Researcher: The surface this binder covers is mostly loops, with a few helical and strand residues, on an N-acetylmuramoyl-L-alanine amidase from Corynebacterium. The binder is a helical minibinder of 69 residues.

Target sequence: MKDWFTLEPDLVHLTRKHFTPGRGGRQIRHVTLHHMAMVGGVKECVRVWQDRPASAHYCIDRDGVIGQAVWDADTAWANANQRSNQETIAIEHSNSGGAAQDWPISEKTLEAGAHLVAAICRYYKLGRPVSGQNVRFHSIESGGMTGCPHHLRPGGKYHDAYIARAQYWYDAMAKPQPEEKGITMFGPEQVGALDEAKRYSRDTNAQLTGSGELGKYPGWPQLGGRTVVDALAVIGEKLGIDGFKDTKGVR

Starting binder: MKKYSEKAEKAFEQVMKNVEKARANGKDVTEADVMSVIQSMEYLLGLAGPDDTETVEELYELIEEYFNS

Predicted complex (target, then binder):
């Protein structure tokens, strides 16, 4: 995470398919734990989700790097349960090995996931992390259709450690701002409005440039590696409209 | 009469075992619910590789046929 208090992830790599804008008028009430059953990060998850009708909000790789694939304001297709999906933030946790190693999860992934749970519980005022209440599990939310998140669910070998670390970080985040004296001139309503504006601006930038990162212009594969602006420029040039010029190769 | 590979049919049997477990727990299982959990099961079913795409597509068809029958 770049910022635990504003929920700024290490990177943004949005899925384009298999999520629902908005939450159907429902509020975020819990976090749901998932394991990836692979070694990967947000990029690998989003690639899989192009061909699979599923998604999650956050993906944590084996090194604890946190990527965001779905905005918190939107519904990820995570739990095989529409109401649960509309009320959860879903977190995917990379495995650090396969079946031969009994699906391990690295200490870095566990620590980052637990810290993110705590940060989400603080940000959305869900209260202290409590297993089975505001911290939920794909296996339980799906009614038993999946064994996900294997070792993270109740009775699993990582479950108690994960919950204890989430509670530790939640308690540690209680009073983080000695140097922000005078910075918190915004009330909760104004802070919420700024966060929403930041999120929509990042999504808009991603649609136009292929990246939510300022100054990065990777473009979209379906536009031949062009931004929306460069795609319009090449279309106008092909149509012979004065002043349109493809400058993709000049960057 | 076999429209689908044995690998896809075996995977479908395992999916249906999980569906029956969820129904026994009181869940009203929809086609959309089943489709959304396949990704979390694919590695455990041995279908996680790039060579398994056709088998996964067959599995989706088997699920669609089950819910439309």
């Amino acid at each position: 995470m770049k910022d635990w208090f504003t929920l700024e992830p290490d990177l943004v790599h949005l899925t384009r398919k298999h999520f629902t804008p908005g939450r159907g008028g429902r509020q975020i009430r819990h976090v749901t734990l998932h394991h990836m059953a692979m070694v990967g990060g947000v990029k690998e998850c989003v690639r899989v989700w192009q061909d699979r009708p599923a998604s999650a909000h956050y993906c944590i790789d084996r090194d604890g790097v946190i990527g965001q694939a779905v905005w918190d304001a939107d519904t990820a297709w995570a739990n095989a349960n529409q109401r649960s999906n509309q009320e959860t933030i879903a977190i995917e946790h990379s495995n650090s090995g396969g079946a031969a190693q009994d699906w391990p999860i690295s200490e870095k992934t566990l620590e980052a996931g637990a810290h993110l749970v705590a940060a989400i519980c603080r940000y959305y005022k869900l209260g202290r992390p409590v297993s089975g209440q505001n911290v939920r599990f794909h296996s339980i939310e799906s009614g038993g259709m999946t064994g996900c998140p294997h070792h993270l669910r109740p009775g699993g070998k990582y479950h108690d450690a994960y919950i204890a670390r989430a509670q530790y970080w939640y308690d540690a985040m209680a009073k983080p701002q000695p140097e922000e004296k005078g910075i918190t001139m915004f009330g909760p309503e104004q802070v919420g409005a700024l966060d929403e504006a930041k999120r929509y601006s990042r999504d808009t930038n991603a649609q136009l440039t292929g990246s939510g990162e300022l100054g990065k212009y990777p473009g979209w594969p379906q536009l031949g590696g062009r931004t929306v602006v460069d795609a319009l420029a090449v279309i106008g040039e092909k149509l012979g409209i004065d002043g349109f010029k493809d400058t993709k190769g000049v960057r | 009469m076999k429209k689908y590979s044995e690998k896809a049919e075996k995977a479908f049997e395992q999916v249906m075992k999980n569906v029956e477990k969820a129904r026994a727990n009181g869940k009203d299982v929809t086609e959309a619910d089943v489709m959304s959990v396949i990704q979390s099961m694919e590695y455990l079913l041995g279908l996680a590789g790039p060579d398994d795409t056709e088998t996964v597509e067959e599995l989706y068809e088997l699920i669609e046929e089950y819910f439309n029958s």

How do they meet?

Modeller: The binder's first helix and the following loop lie against the target loop around Met145. Its second helix runs across Ala80, Thr146, Val48, Trp49 and Arg52 of the target, and its third reaches Arg52 and Pro53. All the structures and binding outcomes here are computed, and none is measured in a laboratory.

Researcher: Does Q39W improve binding to the target?

Modeller: Yes, predicted binding is far better than at the start. Binder Gln39, in the second helix, rests against target Val48, Trp49 and Arg52. Tryptophan keeps those neighbours and also reaches Glu92, so its broad ring probably fills this partly hydrophobic site more completely. This variant becomes the running best.

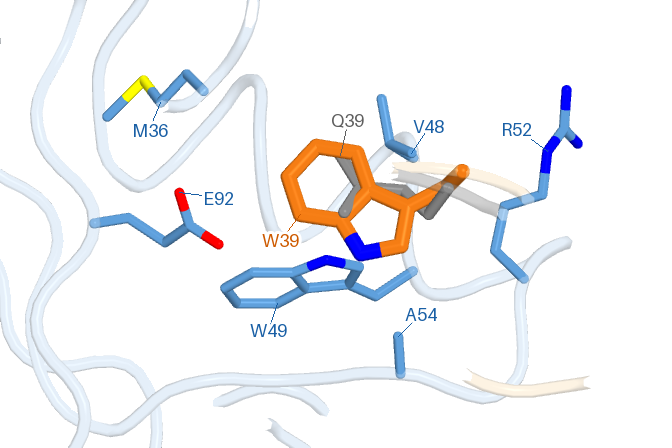
Q39W among target Val48, Trp49, Arg52 and Glu92, with the old side chain gray, the new one orange and target residues blue. Only one of the repeated predictions is pictured each time, with dashes for its possible hydrogen bonds; only those that persist from model to model count as bonds in the text.

Researcher: Should the V37M variant bind worse than the running best?

Modeller: Yes, it is predicted to bind worse. Binder Val37, in the second helix, touches target Met145, and methionine adds Ala80 and Thr146. The wider contact brings no benefit, perhaps because the space suits a compact side chain. Valine stays.

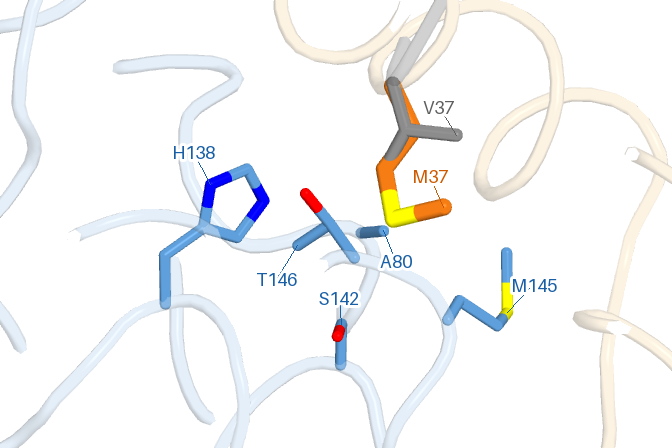
V37M beside target Ala80, Met145 and Thr146.

Researcher: Before I put E42D on the order sheet, does it hurt binding?

Modeller: Yes, modelled binding suffers. Binder Glu42, in the second helix, forms a salt bridge with target Arg52, and so does aspartate. The contacts do not explain the loss, though the shorter side chain may reach the arginine less comfortably.

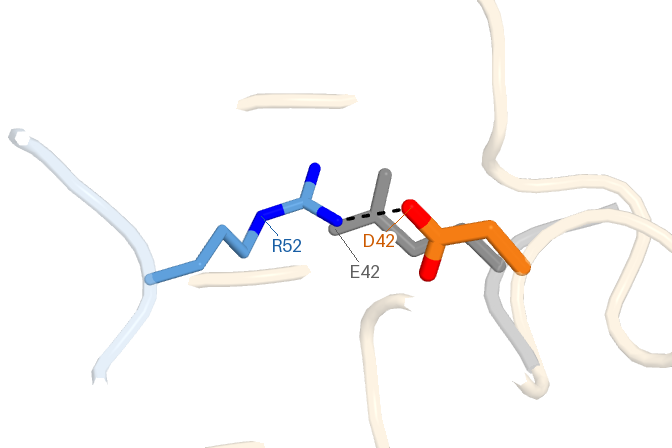
E42D with target Arg52.

Researcher: Does V37L weaken binding?

Modeller: Yes, in the prediction it does. Like methionine, leucine extends the contact from target Met145 to Ala80 and Thr146. Binder Asn25 also loses its hydrogen bond to the backbone of target Gly143. Extra bulk here may nudge the binder away from that loop.

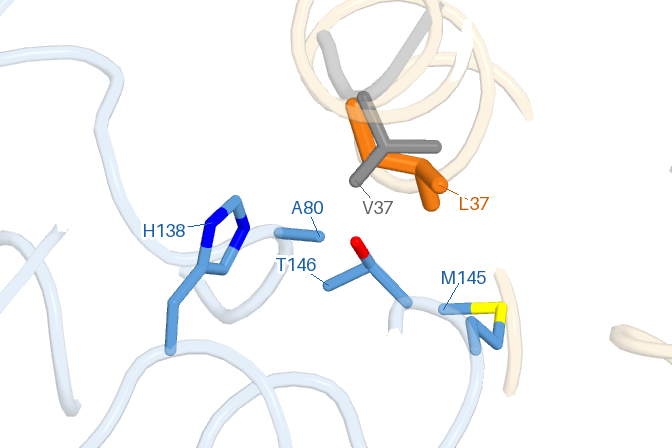
V37L near target Ala80, Met145 and Thr146.

Researcher: Is W39Y likely to hurt the interaction?

Modeller: Yes, the predicted loss is large. Tyrosine keeps target Val48 and Arg52 but gives up Trp49 and Glu92. New contacts elsewhere, binder Asp33 with target Met145 and binder Tyr60 with target Arg52, do not compensate. The site seems to need the size and shape of tryptophan's double ring.

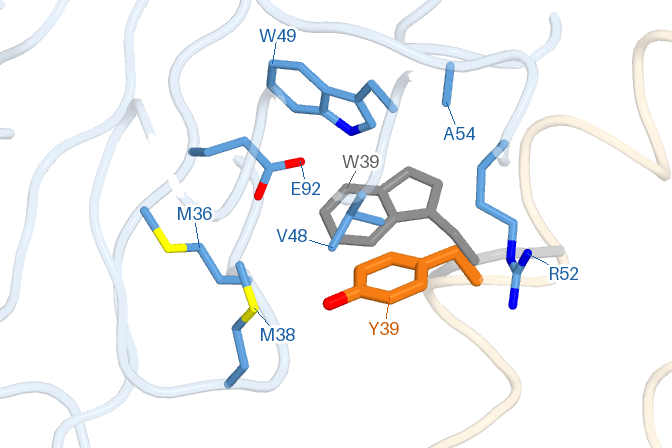
W39Y among target Val48, Trp49, Arg52 and Glu92.

Researcher: Would ordering N18F give me a better binder than I have now?

Modeller: No, it is predicted to be far worse. Binder Asn18, in the first helix, lies against target Met145 and hydrogen bonds to its backbone. Phenylalanine still touches Met145, as binder Val34 now does, but a ring cannot make that bond. Losing it is a plausible cause.

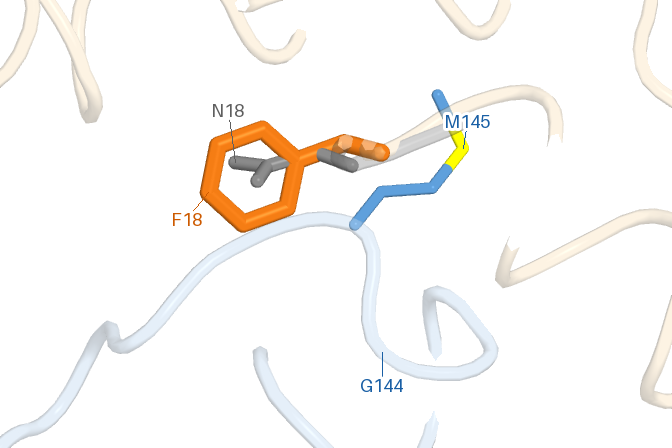
N18F beside target Gly144 and Met145.

Researcher: Does K27R improve binding?

Modeller: Yes, computed binding improves. Binder Lys27, in the loop after the first helix, hydrogen bonds to the backbone of target Ala80 and touches Ser142 and Met145. Arginine bonds to the backbones of Ala80, Glu141 and Ser142 and rests on Asn81. Binder Asp33 also gains a bond to the backbone of target Asn81, and binder Val37 meets target Ala80. Arginine's broad, flat end may fit this surface better. The running best now carries Q39W and K27R.

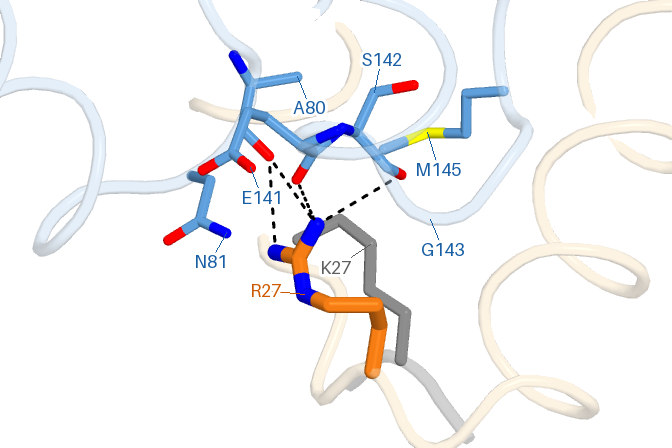
K27R with target Ala80, Asn81, Glu141 and Ser142.

Researcher: Should the R27F variant bind worse than that running best?

Modeller: No, it is predicted to bind about the same. Phenylalanine gives up arginine's hydrogen bonds and lies against target Ser142 and Gly143. Those bonds therefore look replaceable, perhaps by the packing of another large, flat group. Arginine is carried forward.

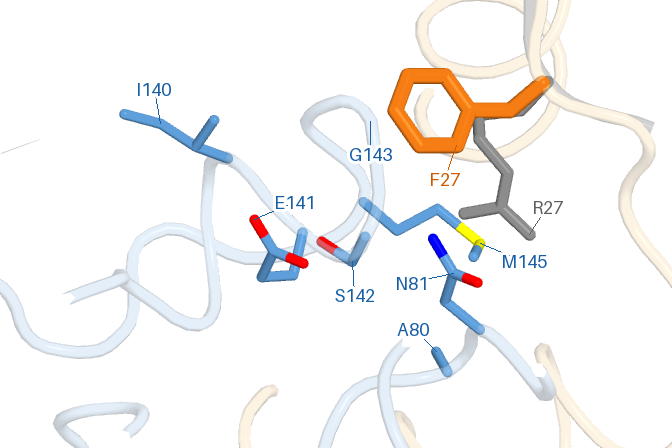
R27F near target Ala80, Glu141, Ser142 and Gly143.

Researcher: Before I order V34I, tell me: does it hurt binding?

Modeller: Yes, predicted binding suffers badly. Binder Val34, in the second helix, only grazes target Met145, and isoleucine has no lasting contact with the target, although binder Tyr60 gains one with target Arg52. These small changes do not account for so large a drop.

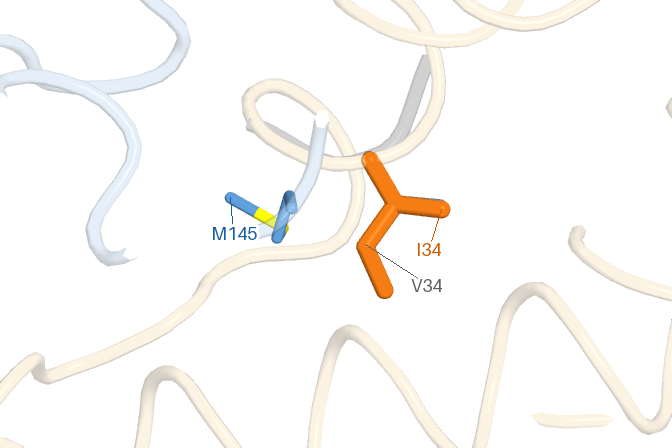
V34I with target Met145.

Researcher: Does V29M weaken binding?

Modeller: Yes, it is predicted to weaken it greatly. Val29, in the binder's loop, sits against target Met145. With methionine the binder cannot be placed reliably, so there are no new contacts to interpret. The longer side chain may not fit where a short, branched one does.

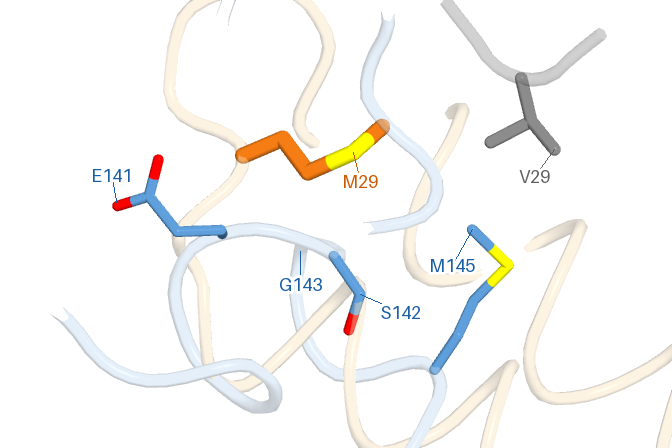
V29M laid onto the earlier design's pose, beside target Ser142, Gly143 and Met145.

Researcher: Is S40D likely to harm the interaction?

Modeller: Yes, the modelled interaction is far worse. Binder Ser40, in the second helix, hydrogen bonds to target Thr146. Aspartate keeps that bond and adds His138, while binder Ala22 gains a backbone bond with target Gly143. But binder Asp33, Val37 and Tyr43 lose their contacts with target Asn81, Ala80 and Trp103, respectively. Accommodating a larger, charged group here probably disturbs the wider interface.

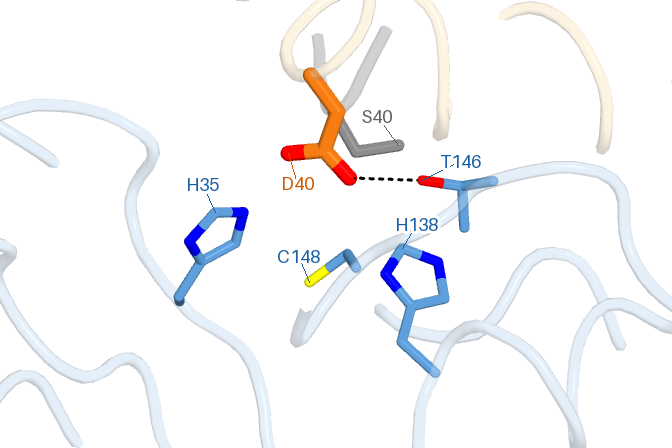
S40D among target His35, His138, Thr146 and Cys148.

Researcher: Would S36T give me a better binder?

Modeller: No, a much worse one is expected. Binder Ser36, in the second helix, just brushes target Pro53, Ala54, Trp77 and Ala80. Threonine bonds to the Pro53 backbone and presses on Ala78 and Ala80, and binder Met35 meets target Pro53. Meanwhile binder Asp33 loses its bond to target Asn81, and binder Val37 leaves target Ala80 and Thr146. The added methyl group may shift the helix in a tight spot.

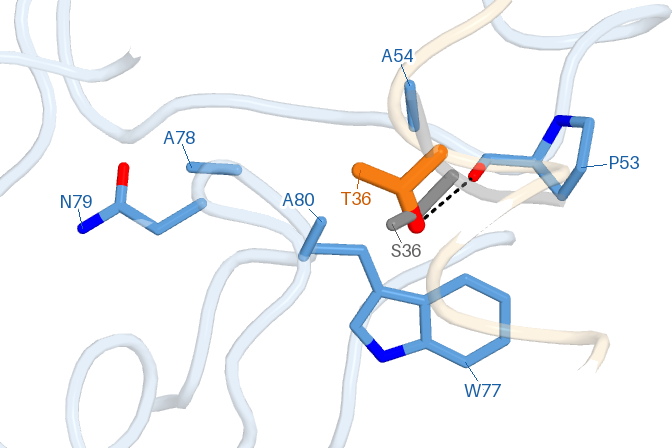
S36T with target Pro53, Trp77, Ala78 and Ala80.

Researcher: Does V37F improve binding?

Modeller: No, it makes predicted binding far worse. In the running best, binder Val37 nestles against target Ala80, Met145 and Thr146, whereas the phenylalanine variant has no trustworthy bound arrangement. Methionine, leucine and phenylalanine all fall behind valine, which suggests that room is limited.

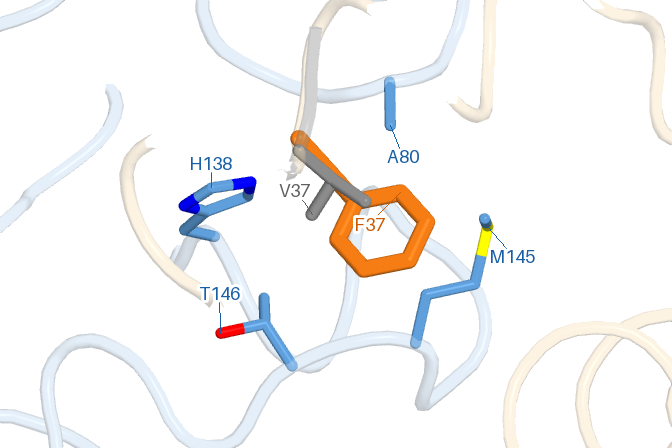
V37F near target Ala80, His138, Met145 and Thr146.

Researcher: Should A22V bind worse than the running best?

Modeller: Yes, far worse by prediction. Binder Ala22, in the first helix, lies against target Gly143 and Met145. With valine, the binder's position is too uncertain to read contacts from. Alanine probably lets the helix approach the target loop more closely than a branched side chain allows.

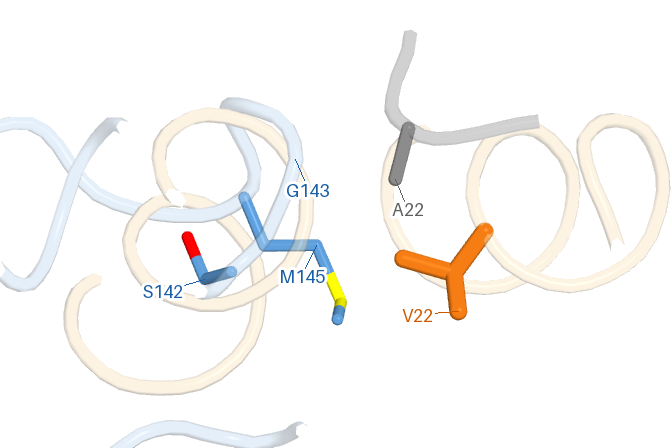
A22V laid onto the earlier design's pose, with target Ser142, Gly143 and Met145.

Researcher: Before V19W goes on the order sheet, does it hurt binding?

Modeller: Yes, computed binding falls sharply. Binder Val19, in the first helix, hardly reaches target Met145, while tryptophan makes firm contact with it. Binder Arg27 loses its bond to the backbone of target Ser142 and picks up contact with Gly143, and binder Tyr60 meets target Arg52. The large ring may unsettle the fit around the Met145 loop.

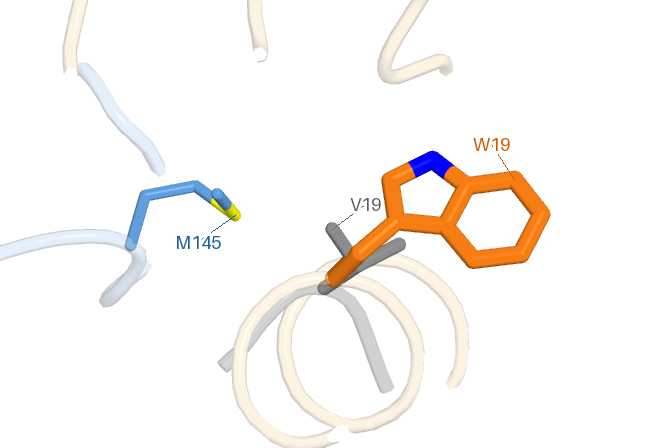
V19W beside target Met145.

Researcher: Does L44E weaken binding?

Modeller: No, it is predicted to strengthen it. Binder Leu44, in the second helix, has no consistent target contact, and glutamate only skims target Gly147, so the contacts leave the gain unexplained. A charged side chain may suit this edge of the interface better than a hydrophobic one. L44E joins the running best.

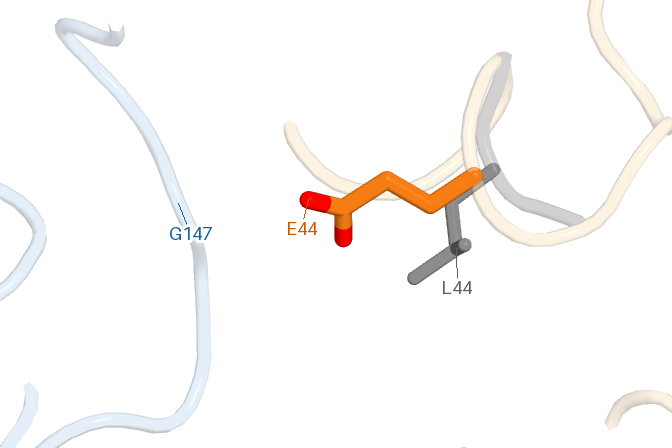
L44E with target Gly147.

Researcher: Is V29I likely to hurt the interaction?

Modeller: No, the predicted interaction stays about the same. Isoleucine rests on target Met145 as valine does, though binder Arg27 loses its bond to the backbone of target Ser142. Unlike methionine, isoleucine branches next to the backbone as valine does, which may be why it is tolerated. Valine stays.

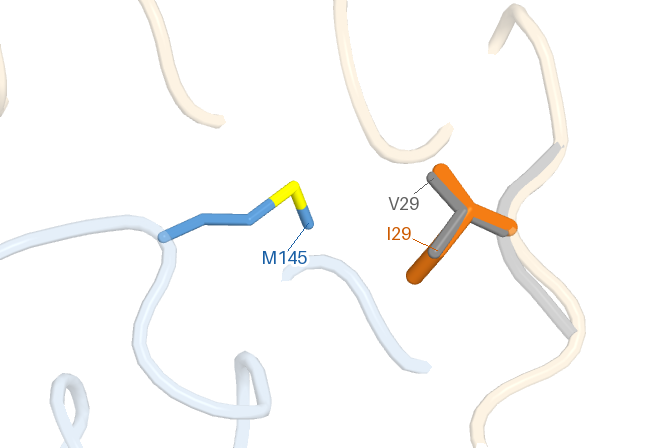
V29I beside target Met145.

Researcher: Which variant is best overall?

Modeller: The one combining Q39W, K27R and L44E. It is predicted to bind far better than the start, and its interface is modelled with confidence.

Final binder: MKKYSEKAEKAFEQVMKNVEKARANGRDVTEADVMSVIWSMEYELGLAGPDDTETVEELYELIEEYFNS

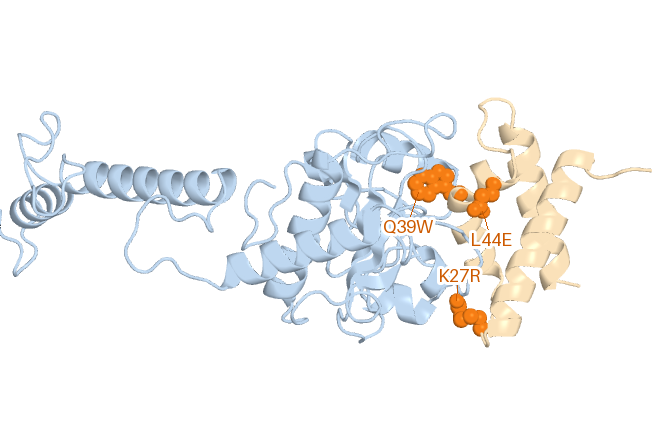
The whole final complex, with the target pale blue, the binder pale orange and the side chains from Q39W, K27R and L44E as orange spheres.

Researcher: What does this target want from a binder?

Modeller: Around target Val48, Trp49 and Arg52, the predictions favor tryptophan at binder position 39, well ahead of glutamine or tyrosine, and glutamate over aspartate at 42 for the salt bridge. Around the target's Met145 loop, they favor a close fit of modest side chains on the binder: Asn18 for its bond to the target backbone, a small Ala22, valine or isoleucine at 29, and valine at 34 and 37. Binder position 27 does well with a large, flat group, either arginine or phenylalanine. Serine is preferred at 36 and 40, and glutamate over leucine at 44.

The predictions disfavor extra bulk at binder positions 18, 19, 22, 34, 36 and 37, methionine at 29 and aspartate at 40. Several of those substitutions add local contacts and still fare worse, so a new contact has to be weighed against its effect on the rest of the interface.